Mutations in a minibinder designed against GreA

The target was transcription elongation factor GreA from Myxococcia: MKHRCKDNREKSTMSKRLTPKGYRLLKAEYENLLHVERPKVVRGITNAAAEGDRSENAEYIYGKKHLREIDKRLQYLAQLLKEVQVICLEHRLQSTVSFGHTVVVKDDQDEFRSFRIVGEGETEFHDRAISERSPVAKALLGKRIGDIVEIVRPKGVWEVEICELLNSVDRDQ

The starting binder was: NLERLFEIYHQLFFARVDAHNRFLELMEEEEEREEEEGEDGEAREERQRARRRFREMVRAFFDRYRDVRRRYLESQ

Predicted structure:
């Protein structure tokens, strides 16, 4: 199923957002679990059940556990992908921090750091990614280049200046 | 062509920040090793000097980048 990319001008609400790369990878995981892994595990359970006492068969017990894990992941992915907005960044220069941007900040020790703001559930697919729901991302979203931002974290307050925004373009494989 | 110059500086600045972040990650790993194996004072001082020099280089490039960005935006 094809998702149309949406303009980054859309305001964040209760909708879940993903990068194009994140959507493709999570959708691929869903399809693989549903059509490949789950049937394989089900067949393994059936074969193990034919070998005797189910309560003491290690293959049967592990198979049932694995099936529950697969079904839990499938339920999560189905809910995530059902109402997700796939956000494509424009290639033009922008000065306001938006979903999908890589944000370069300078902290109070003059150290430069960068973060990419992405969807919950896809952070592992990107370098230096943070979820849009994280304290750092929440403090940065909607701010402009040049703003000094206080980021309240569990470990304390971190003050940074927003130095630049980079449009990270997901590459299509 | 000021637009092309700006685009080049923008890409170079990001690449420099990325390299700096990788350098900081390596420094943190070395600090963890030293806590477990004991410290070499000379090595620690050398790492701190390298960290400061790297930071100064990124800052200097950022200042040049901001000047180019300002000129580009004013030309619009």
């Amino acid at each position: 199923m094809k998702h149309r990319c949406k303009d980054n001008r859309e305001k964040s609400t209760m909708s879940k957002r993903l990068t194009p790369k994140g959507y493709r990878l999570l959708k691929a995981e869903y399809e693989n679990l549903l059509h490949v892994e789950r049937p394989k595990v089900v067949r393994g359970i059936t074969n193990a059940a034919a070998e005797g006492d189910r309560s003491e068969n290690a293959e049967y017990i592990y198979g049932k556990k694995h099936l529950r894990e697969i079904d839990k992941r499938l339920q999560y992915l189905a809910q995530l992908l059902k109402e997700v907005q796939v956000i494509c960044l424009e290639h033009r220069l922008q000065s306001t921090v938006s979903f999908g941007h890589t944000v370069v900040v300078k902290d109070d020790q003059d150290e430069f750091r960068s973060f990419r703001i992405v969807g919950e559930g896809e952070t592992e697919f990107h370098d230096r990614a943070i979820s849009e729901r994280s304290p750092v991302a929440k403090a940065l979203l909607g701010k402009r280049i040049g703003d000094i931002v206080e980021i309240v974290r569990p470990k304390g307050v971190w003050e940074v200046e927003i130095c630049e925004l980079l449009n990270s373009v997901d590459r299509d494989q | 062509n000021l637009e092309r110059l700006f685009e080049i500086y923008h890409q170079l600045f990001f690449a420099r920040v990325d390299a700096h972040n990788r350098f900081l990650e390596l420094m943190e790993e070395e600090e963890e090793r030293e806590e477990e194996e004991g410290e070499d004072g000379e090595a620690r001082e050398e790492r701190q000097r390298a960290r400061r020099r790297f930071r100064e280089m990124v800052r200097a490039f950022f200042d040049r980048y901001r000047d180019v960005r300002r000129r580009y935006l004013e030309s619009q």

All structures, and all judgments of whether a mutation strengthened, weakened or preserved binding, were computed rather than measured.

Trial 1. L24N + Y65F. In the starting design, the initial lead, binder L24 (helix 1) only grazed target E111, F112 and R113, while binder Y65 (helix 2) lay against target E164 and hydrogen-bonded to it. With L24N + Y65F in place, predicted binding rose, and both mutations were kept. N24 hydrogen-bonded to target E111, and F65 still rested on E164 without the hydroxyl. Binder N21 gained a hydrogen bond to the target F112 backbone, while binder R51 lost both a salt bridge to target E111 and its unfavorable closeness to R113. An amide may suit this polar stretch of strand better than leucine, but neither mutation was tested alone.

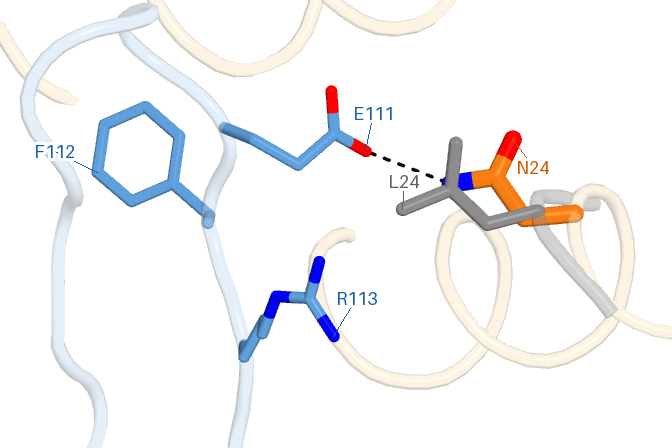
L24N beside target E111, F112 and R113, with the old side chain in gray, the new one in orange and target residues in blue. The close-ups each come from a single predicted structure, whose polar contacts are dashed; the description keeps to bonds found in a majority of the models.

Trial 2. E25D. Binder E25, in helix 1, formed a salt bridge with R128 in a target loop. After E25D, the binder was predicted to bind about as before, and E25 was retained. The shorter aspartate still reached R128, suggesting that either acid could supply the charge.

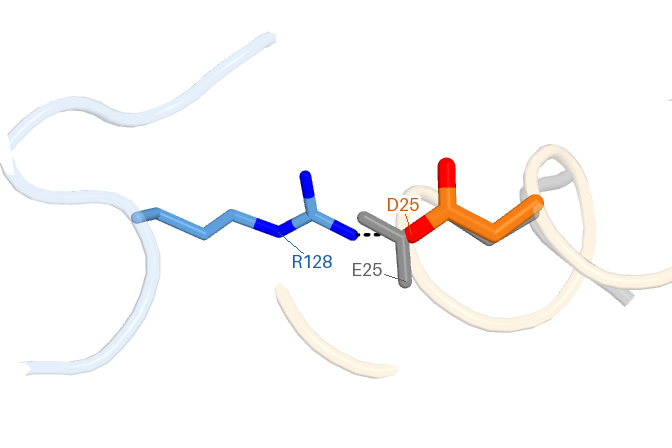
E25D beside target R128.

Trial 3. F14Y + F62W + L73N. Binder F14 (helix 1) lay on a target strand surface formed by T102, V104, E164, L165 and L166. In helix 2, F62 contacted target F112 and C163, and L73 brushed target L93. Against the current lead, this variant was predicted to be weaker and was dropped. Y14 hydrogen-bonded to target S168 but kept only L166 of its former partners. W62 added target E164, N73 made no lasting contact, and binder H10 and N21 lost hydrogen bonds to the target backbone. Trading broad packing at position 14 for a polar contact may have been costly, though the other mutations could have contributed.

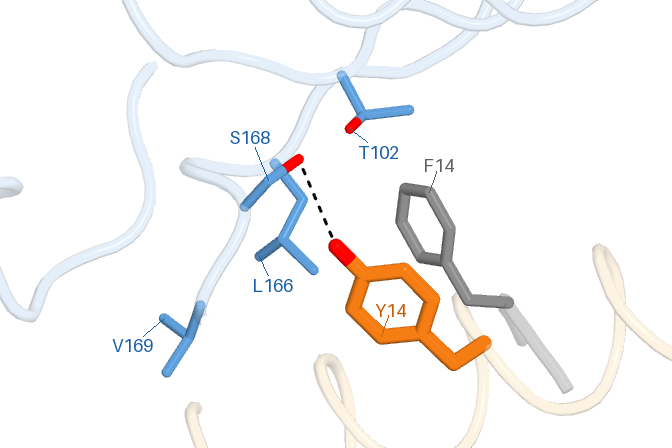
F14Y near target T102, L166, S168 and V169, with the old binder overlaid on the new pose.

Trial 4. N21I + F62Q + Y72W. Binder N21 (helix 1) hydrogen-bonded to the target backbone at F112 and S114 and leaned on R128. Binder F62 lay against target F112 and C163, and Y72 (helix 2) made slight contact with target L93. With these mutations, the binder ranked far below the current lead in predicted binding and was discarded. No reliable pose emerged. Isoleucine cannot make side-chain hydrogen bonds and glutamine lacks an aromatic face, so either could have been responsible, as could the bulkier W72.

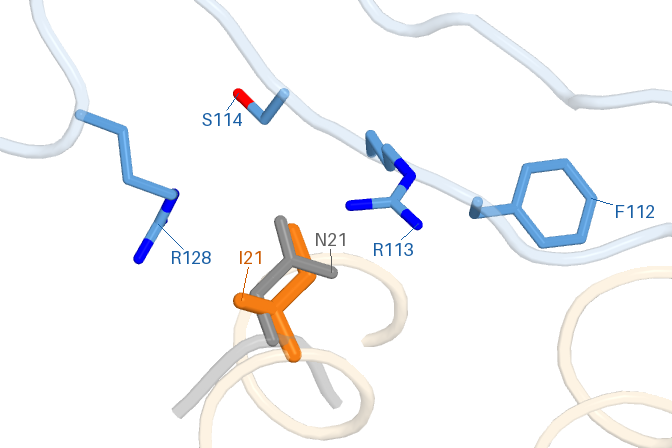
N21I with target F112, R113, S114 and R128.

Trial 5. F14W + N21R + F62W. Binder F14 covered the target patch around T102 and L166, N21 bonded to the target backbone, and F62 met target F112 and C163. With all three replaced, predicted binding fell sharply, and the lead was unchanged. The binder could not be placed with confidence. Every replacement was larger, so crowding was plausible, and R21 would also have brought positive charge near target R113 and R128.

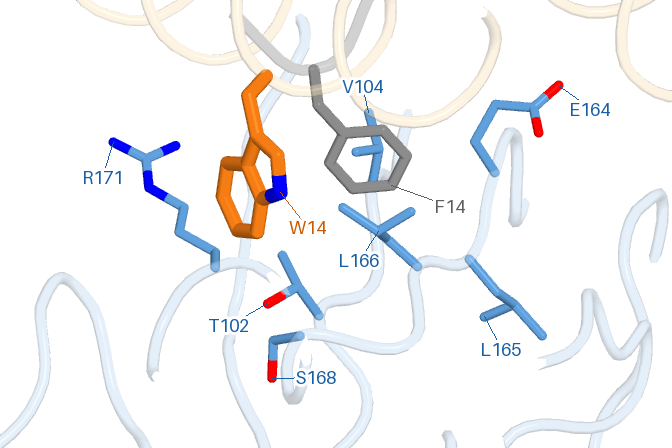
F14W with target T102, V104, E164, L165, L166, S168 and R171.

Trial 6. F23Y. Binder F23, in helix 1, had no consistent contact with the target. After F23Y, the binder was expected to bind far more loosely, and the variant was set aside. Y23 was also out of contact. The only interface change, binder R22 no longer lying near the like-charged target R128, did not explain the decline.

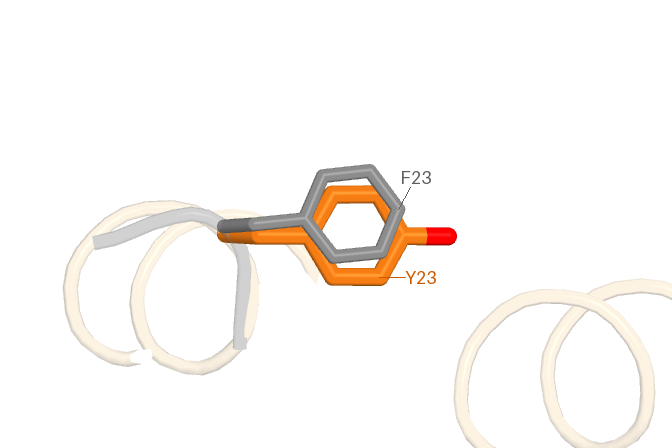
F23Y, with no target residue close enough to be drawn.

Trial 7. Y9M + F23Y + F62W. Binder Y9 and F23, both in helix 1, made no lasting target contact, whereas F62 rested on target F112 and C163. Relative to the current lead, the combination was predicted to be stronger, and all three mutations were carried forward. M9 and Y23 stayed clear of the target, and W62 kept the same partners. The larger ring may have covered them more fully, but F62W had also appeared in two weaker variants, and F23Y alone had fared badly. The contacts did not reveal why this combination differed.

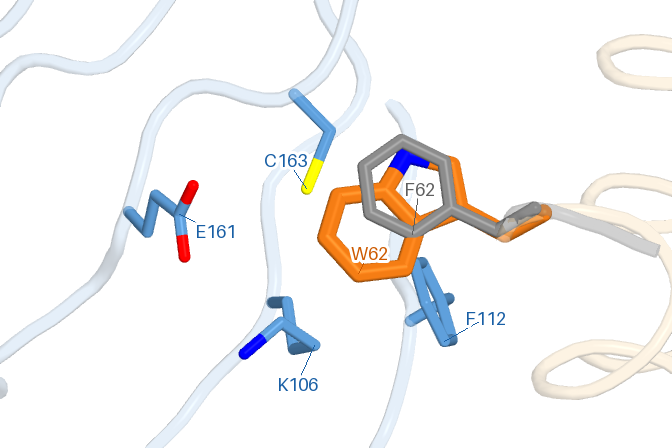
F62W beside target K106, F112, E161 and C163.

Trial 8. F14Q + R59Q. Binder F14 still occupied the target patch around T102 and L166. Binder R59 (helix 2) contacted target F112 and formed a salt bridge with D110, though it sat near the positive K106. With F14Q + R59Q, the binder ranked far below the current lead in modelled binding and was not kept. Its position on the target was uncertain. Losing the ring, the charge pair or both could account for this.

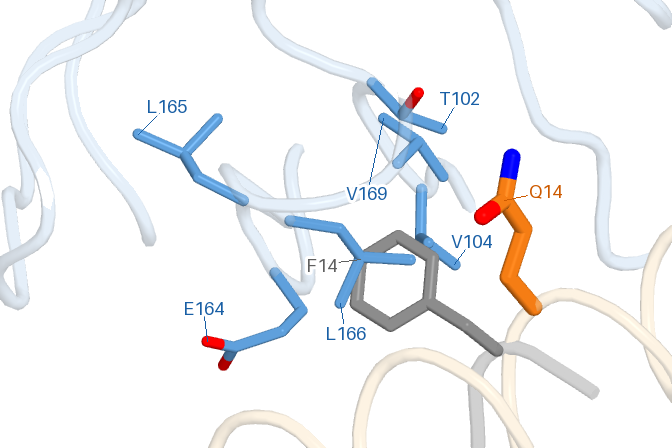
F14Q with target T102, V104, E164, L165, L166 and V169.

Trial 9. F14G + E25A. Binder F14 spanned target T102, V104 and E164 to L166, and binder E25 paired with target R128. With F14G + E25A in place, predicted binding dropped steeply, and the pair was rejected. G14 scarcely reached L166, A25 lost contact, and binder N21 lost its hydrogen bonds to the target backbone. Glycine probably left the patch uncovered and may have loosened helix 1, but its effect could not be separated from that of the missing salt bridge.

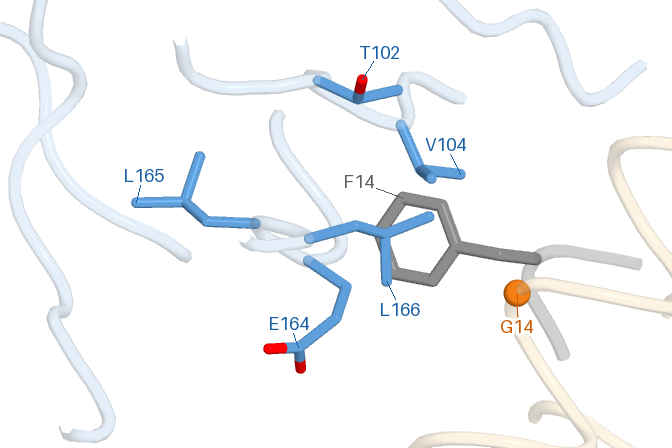
F14G beside target T102, V104, E164, L165 and L166.

Trial 10. N21I + V58P. Binder N21 bonded to the backbone of target F112 and S114, and binder V58 (helix 2) touched F112. After N21I + V58P, the binder was predicted to bind much more loosely, so the lead stood. I21 lay against target F112, R113, S114 and R128 without hydrogen-bonding. P58 still touched F112, but binder R59 no longer did. Both a nonpolar side chain against polar backbone and a proline within a helix were plausible liabilities.

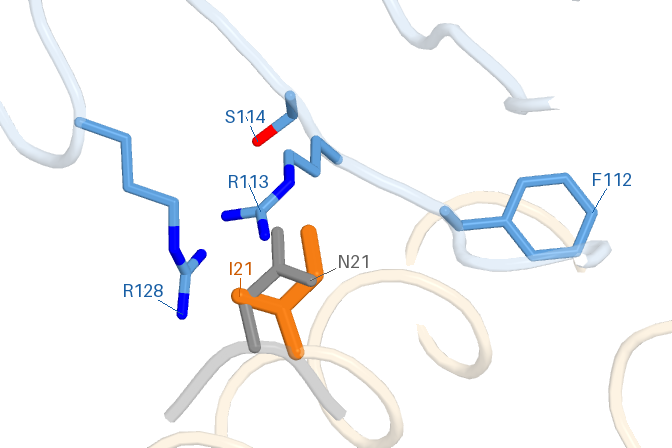
N21I next to target F112, R113, S114 and R128.

Trial 11. V17M + R69A. Binder V17 (helix 1) nestled against target V104, F112 and R113. Binder R69 (helix 2) formed a salt bridge with target E164 and a hydrogen bond to the C163 backbone. Compared with the current lead, the variant was predicted to be far weaker and was abandoned. It yielded no trustworthy pose. Methionine may have been too long for the space valine filled, and alanine could make neither of the arginine's polar contacts.

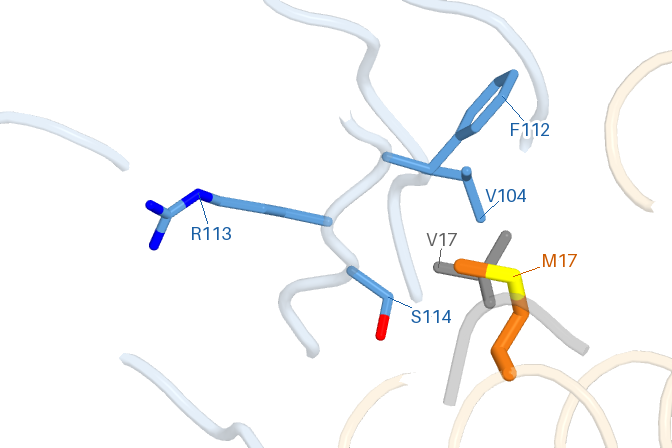
V17M with target V104, F112, R113 and S114.

Trial 12. F6Y. Binder F6, early in helix 1, rested on L93 in a target loop. With F6Y, the binder ranked above the current lead in predicted binding and replaced it. The pose shifted, and Y6 lay along target H91, R92 and L93. Binder M9 now reached L93 and binder F13 added target T102 and L165, while binder H10 lost its hydrogen bonds to target E164 and L165. The more polar ring perhaps suited this partly polar loop, with the benefit apparently coming from wider packing rather than a bond to the new hydroxyl.

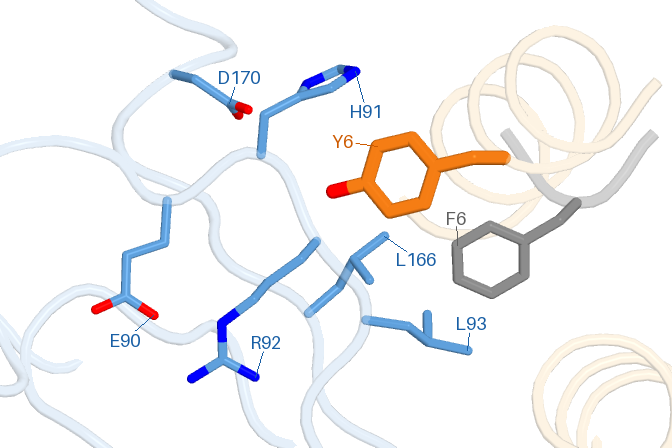
F6Y near target E90, H91, R92, L93, L166 and D170, with the old binder overlaid on the new pose.

Trial 13. I8E + R16F. Neither binder I8 nor R16, both in helix 1, consistently touched the target. With I8E + R16F in place, predicted binding stayed about level, and neither was adopted. E8 remained out of contact, while F16 settled on target V104 and F112, and binder H20 gained a hydrogen bond to target S114. These gains may have been offset by lost packing of binder Y6, F14 and R55 on target L93, L166 and E111, respectively.

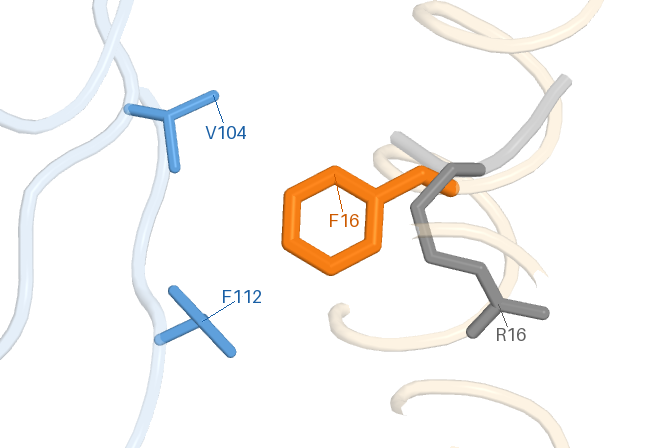
R16F beside target V104 and F112.

Trial 14. R55F. Binder R55, in helix 2, lay along target E111 and formed a salt bridge with it. After R55F, the binder was expected to bind far more loosely, and R55 was retained. F55 found no stable partner, the pose shifted, and binder V58 and F14 came off target F112 and L166, respectively. The charge pair probably helped hold the binder in position, a role an uncharged ring could not fill.

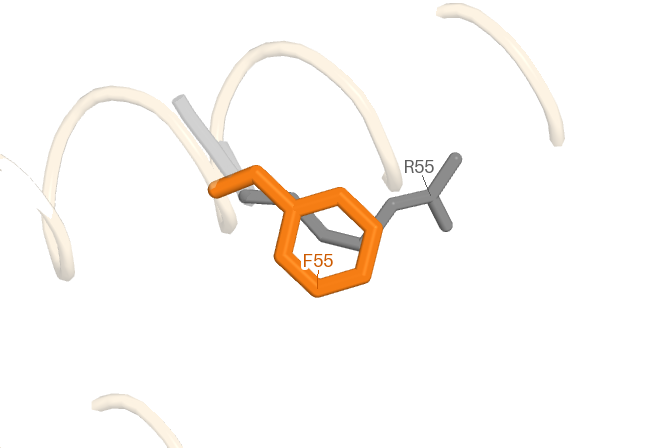
R55F with the old binder overlaid on the new pose and no target residue close enough to be drawn.

Trial 15. E25A + R55M. Binder E25 and R55 formed salt bridges with target R128 and E111, respectively. Against the current lead, the double mutant was predicted to be much weaker and was discarded. A25 lost contact, while M55 touched target E111 and F112. The pose shifted, taking binder Y6 off target H91 and R92 and binder M9 off L93. Packing at position 55 apparently could not make up for the loss of both charge pairs.

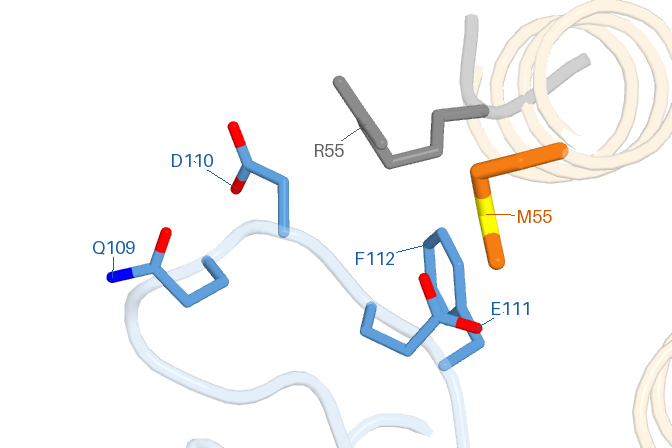
R55M beside target Q109, D110, E111 and F112.

Trial 16. R66A. Binder R66, in helix 2, formed a salt bridge with target E161 and a hydrogen bond to the C163 backbone. With R66A, the binder ranked far below the current lead in predicted binding, and R66 was kept. A66 only skimmed target E164, and binder R55 stopped packing on target E111. The arginine's reach and charge likely secured helix 2 to this acidic strand.

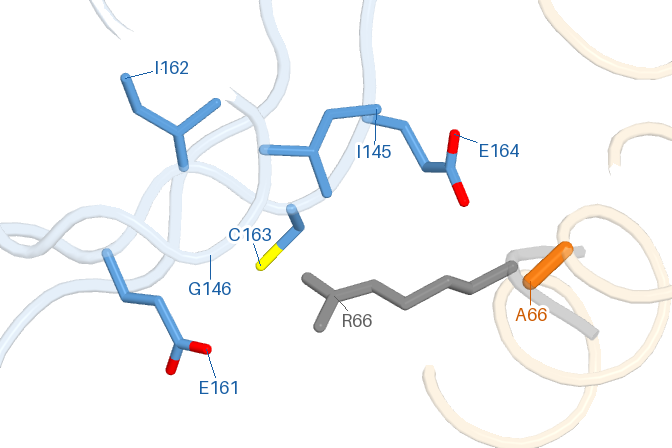
R66A near target I145, G146, E161, I162, C163 and E164.

Trial 17. M27I + S75A. Binder M27 (helix 1) and S75 (helix 2) had no lasting target contacts. With M27I + S75A in place, predicted binding fell markedly, and the lead was unchanged. Neither new residue engaged the target. Binder N21 gained a hydrogen bond to target R128, but binder H20 lost one to the F112 backbone, and Y6 and R55 lost some packing. The effect was presumably indirect, and the contacts did not clearly explain its size.

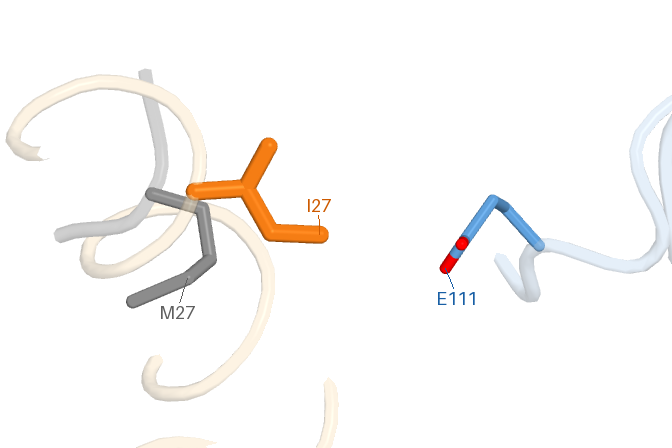
M27I near target E111.

The best design came from trial 12 and carried F6Y + Y9M + F23Y + L24N + F62W + Y65F. It had a confidently modelled interface and ranked far above the starting binder in predicted binding. Its sequence was: NLERLYEIMHQLFFARVDAHNRYNELMEEEEEREEEEGEDGEAREERQRARRRFREMVRAFWDRFRDVRRRYLESQ

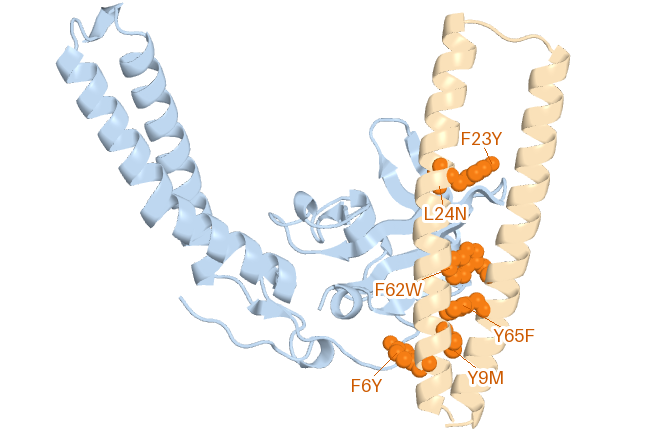
The whole final complex, with the target in pale blue, the binder in pale orange and side chains that differ from the start as orange spheres.

Overall, the predictions favored nonpolar packing on the target's strands, bordered by complementary polar contacts. Binder F13, F14 and V17 covered the surface around target T102, V104 and L166, while V58 and W62 lay on target F112. Every variant that replaced F14 was predicted to be weaker, although each carried other mutations. At the target's H91 to L93 loop, tyrosine was preferred to phenylalanine at binder position 6, with M9, Y72 and L73 also contacting L93.

The predictions also favored arginines facing the target's acids. The evidence was clearest for binder R55 with target E111 and binder R66 with target E161, and less direct for R59 with D110 and R69 with E164. Either acid served at binder position 25, opposite target R128, and asparagines at binder positions 21 and 24 supplied hydrogen bonds along the target's F112 to S114 strand. The changes to avoid, by these predictions, were neutralizing the charge pairs, replacing F14 or N21, and putting glycine or proline into the helices. Even positions away from the target could not be assumed safe to change.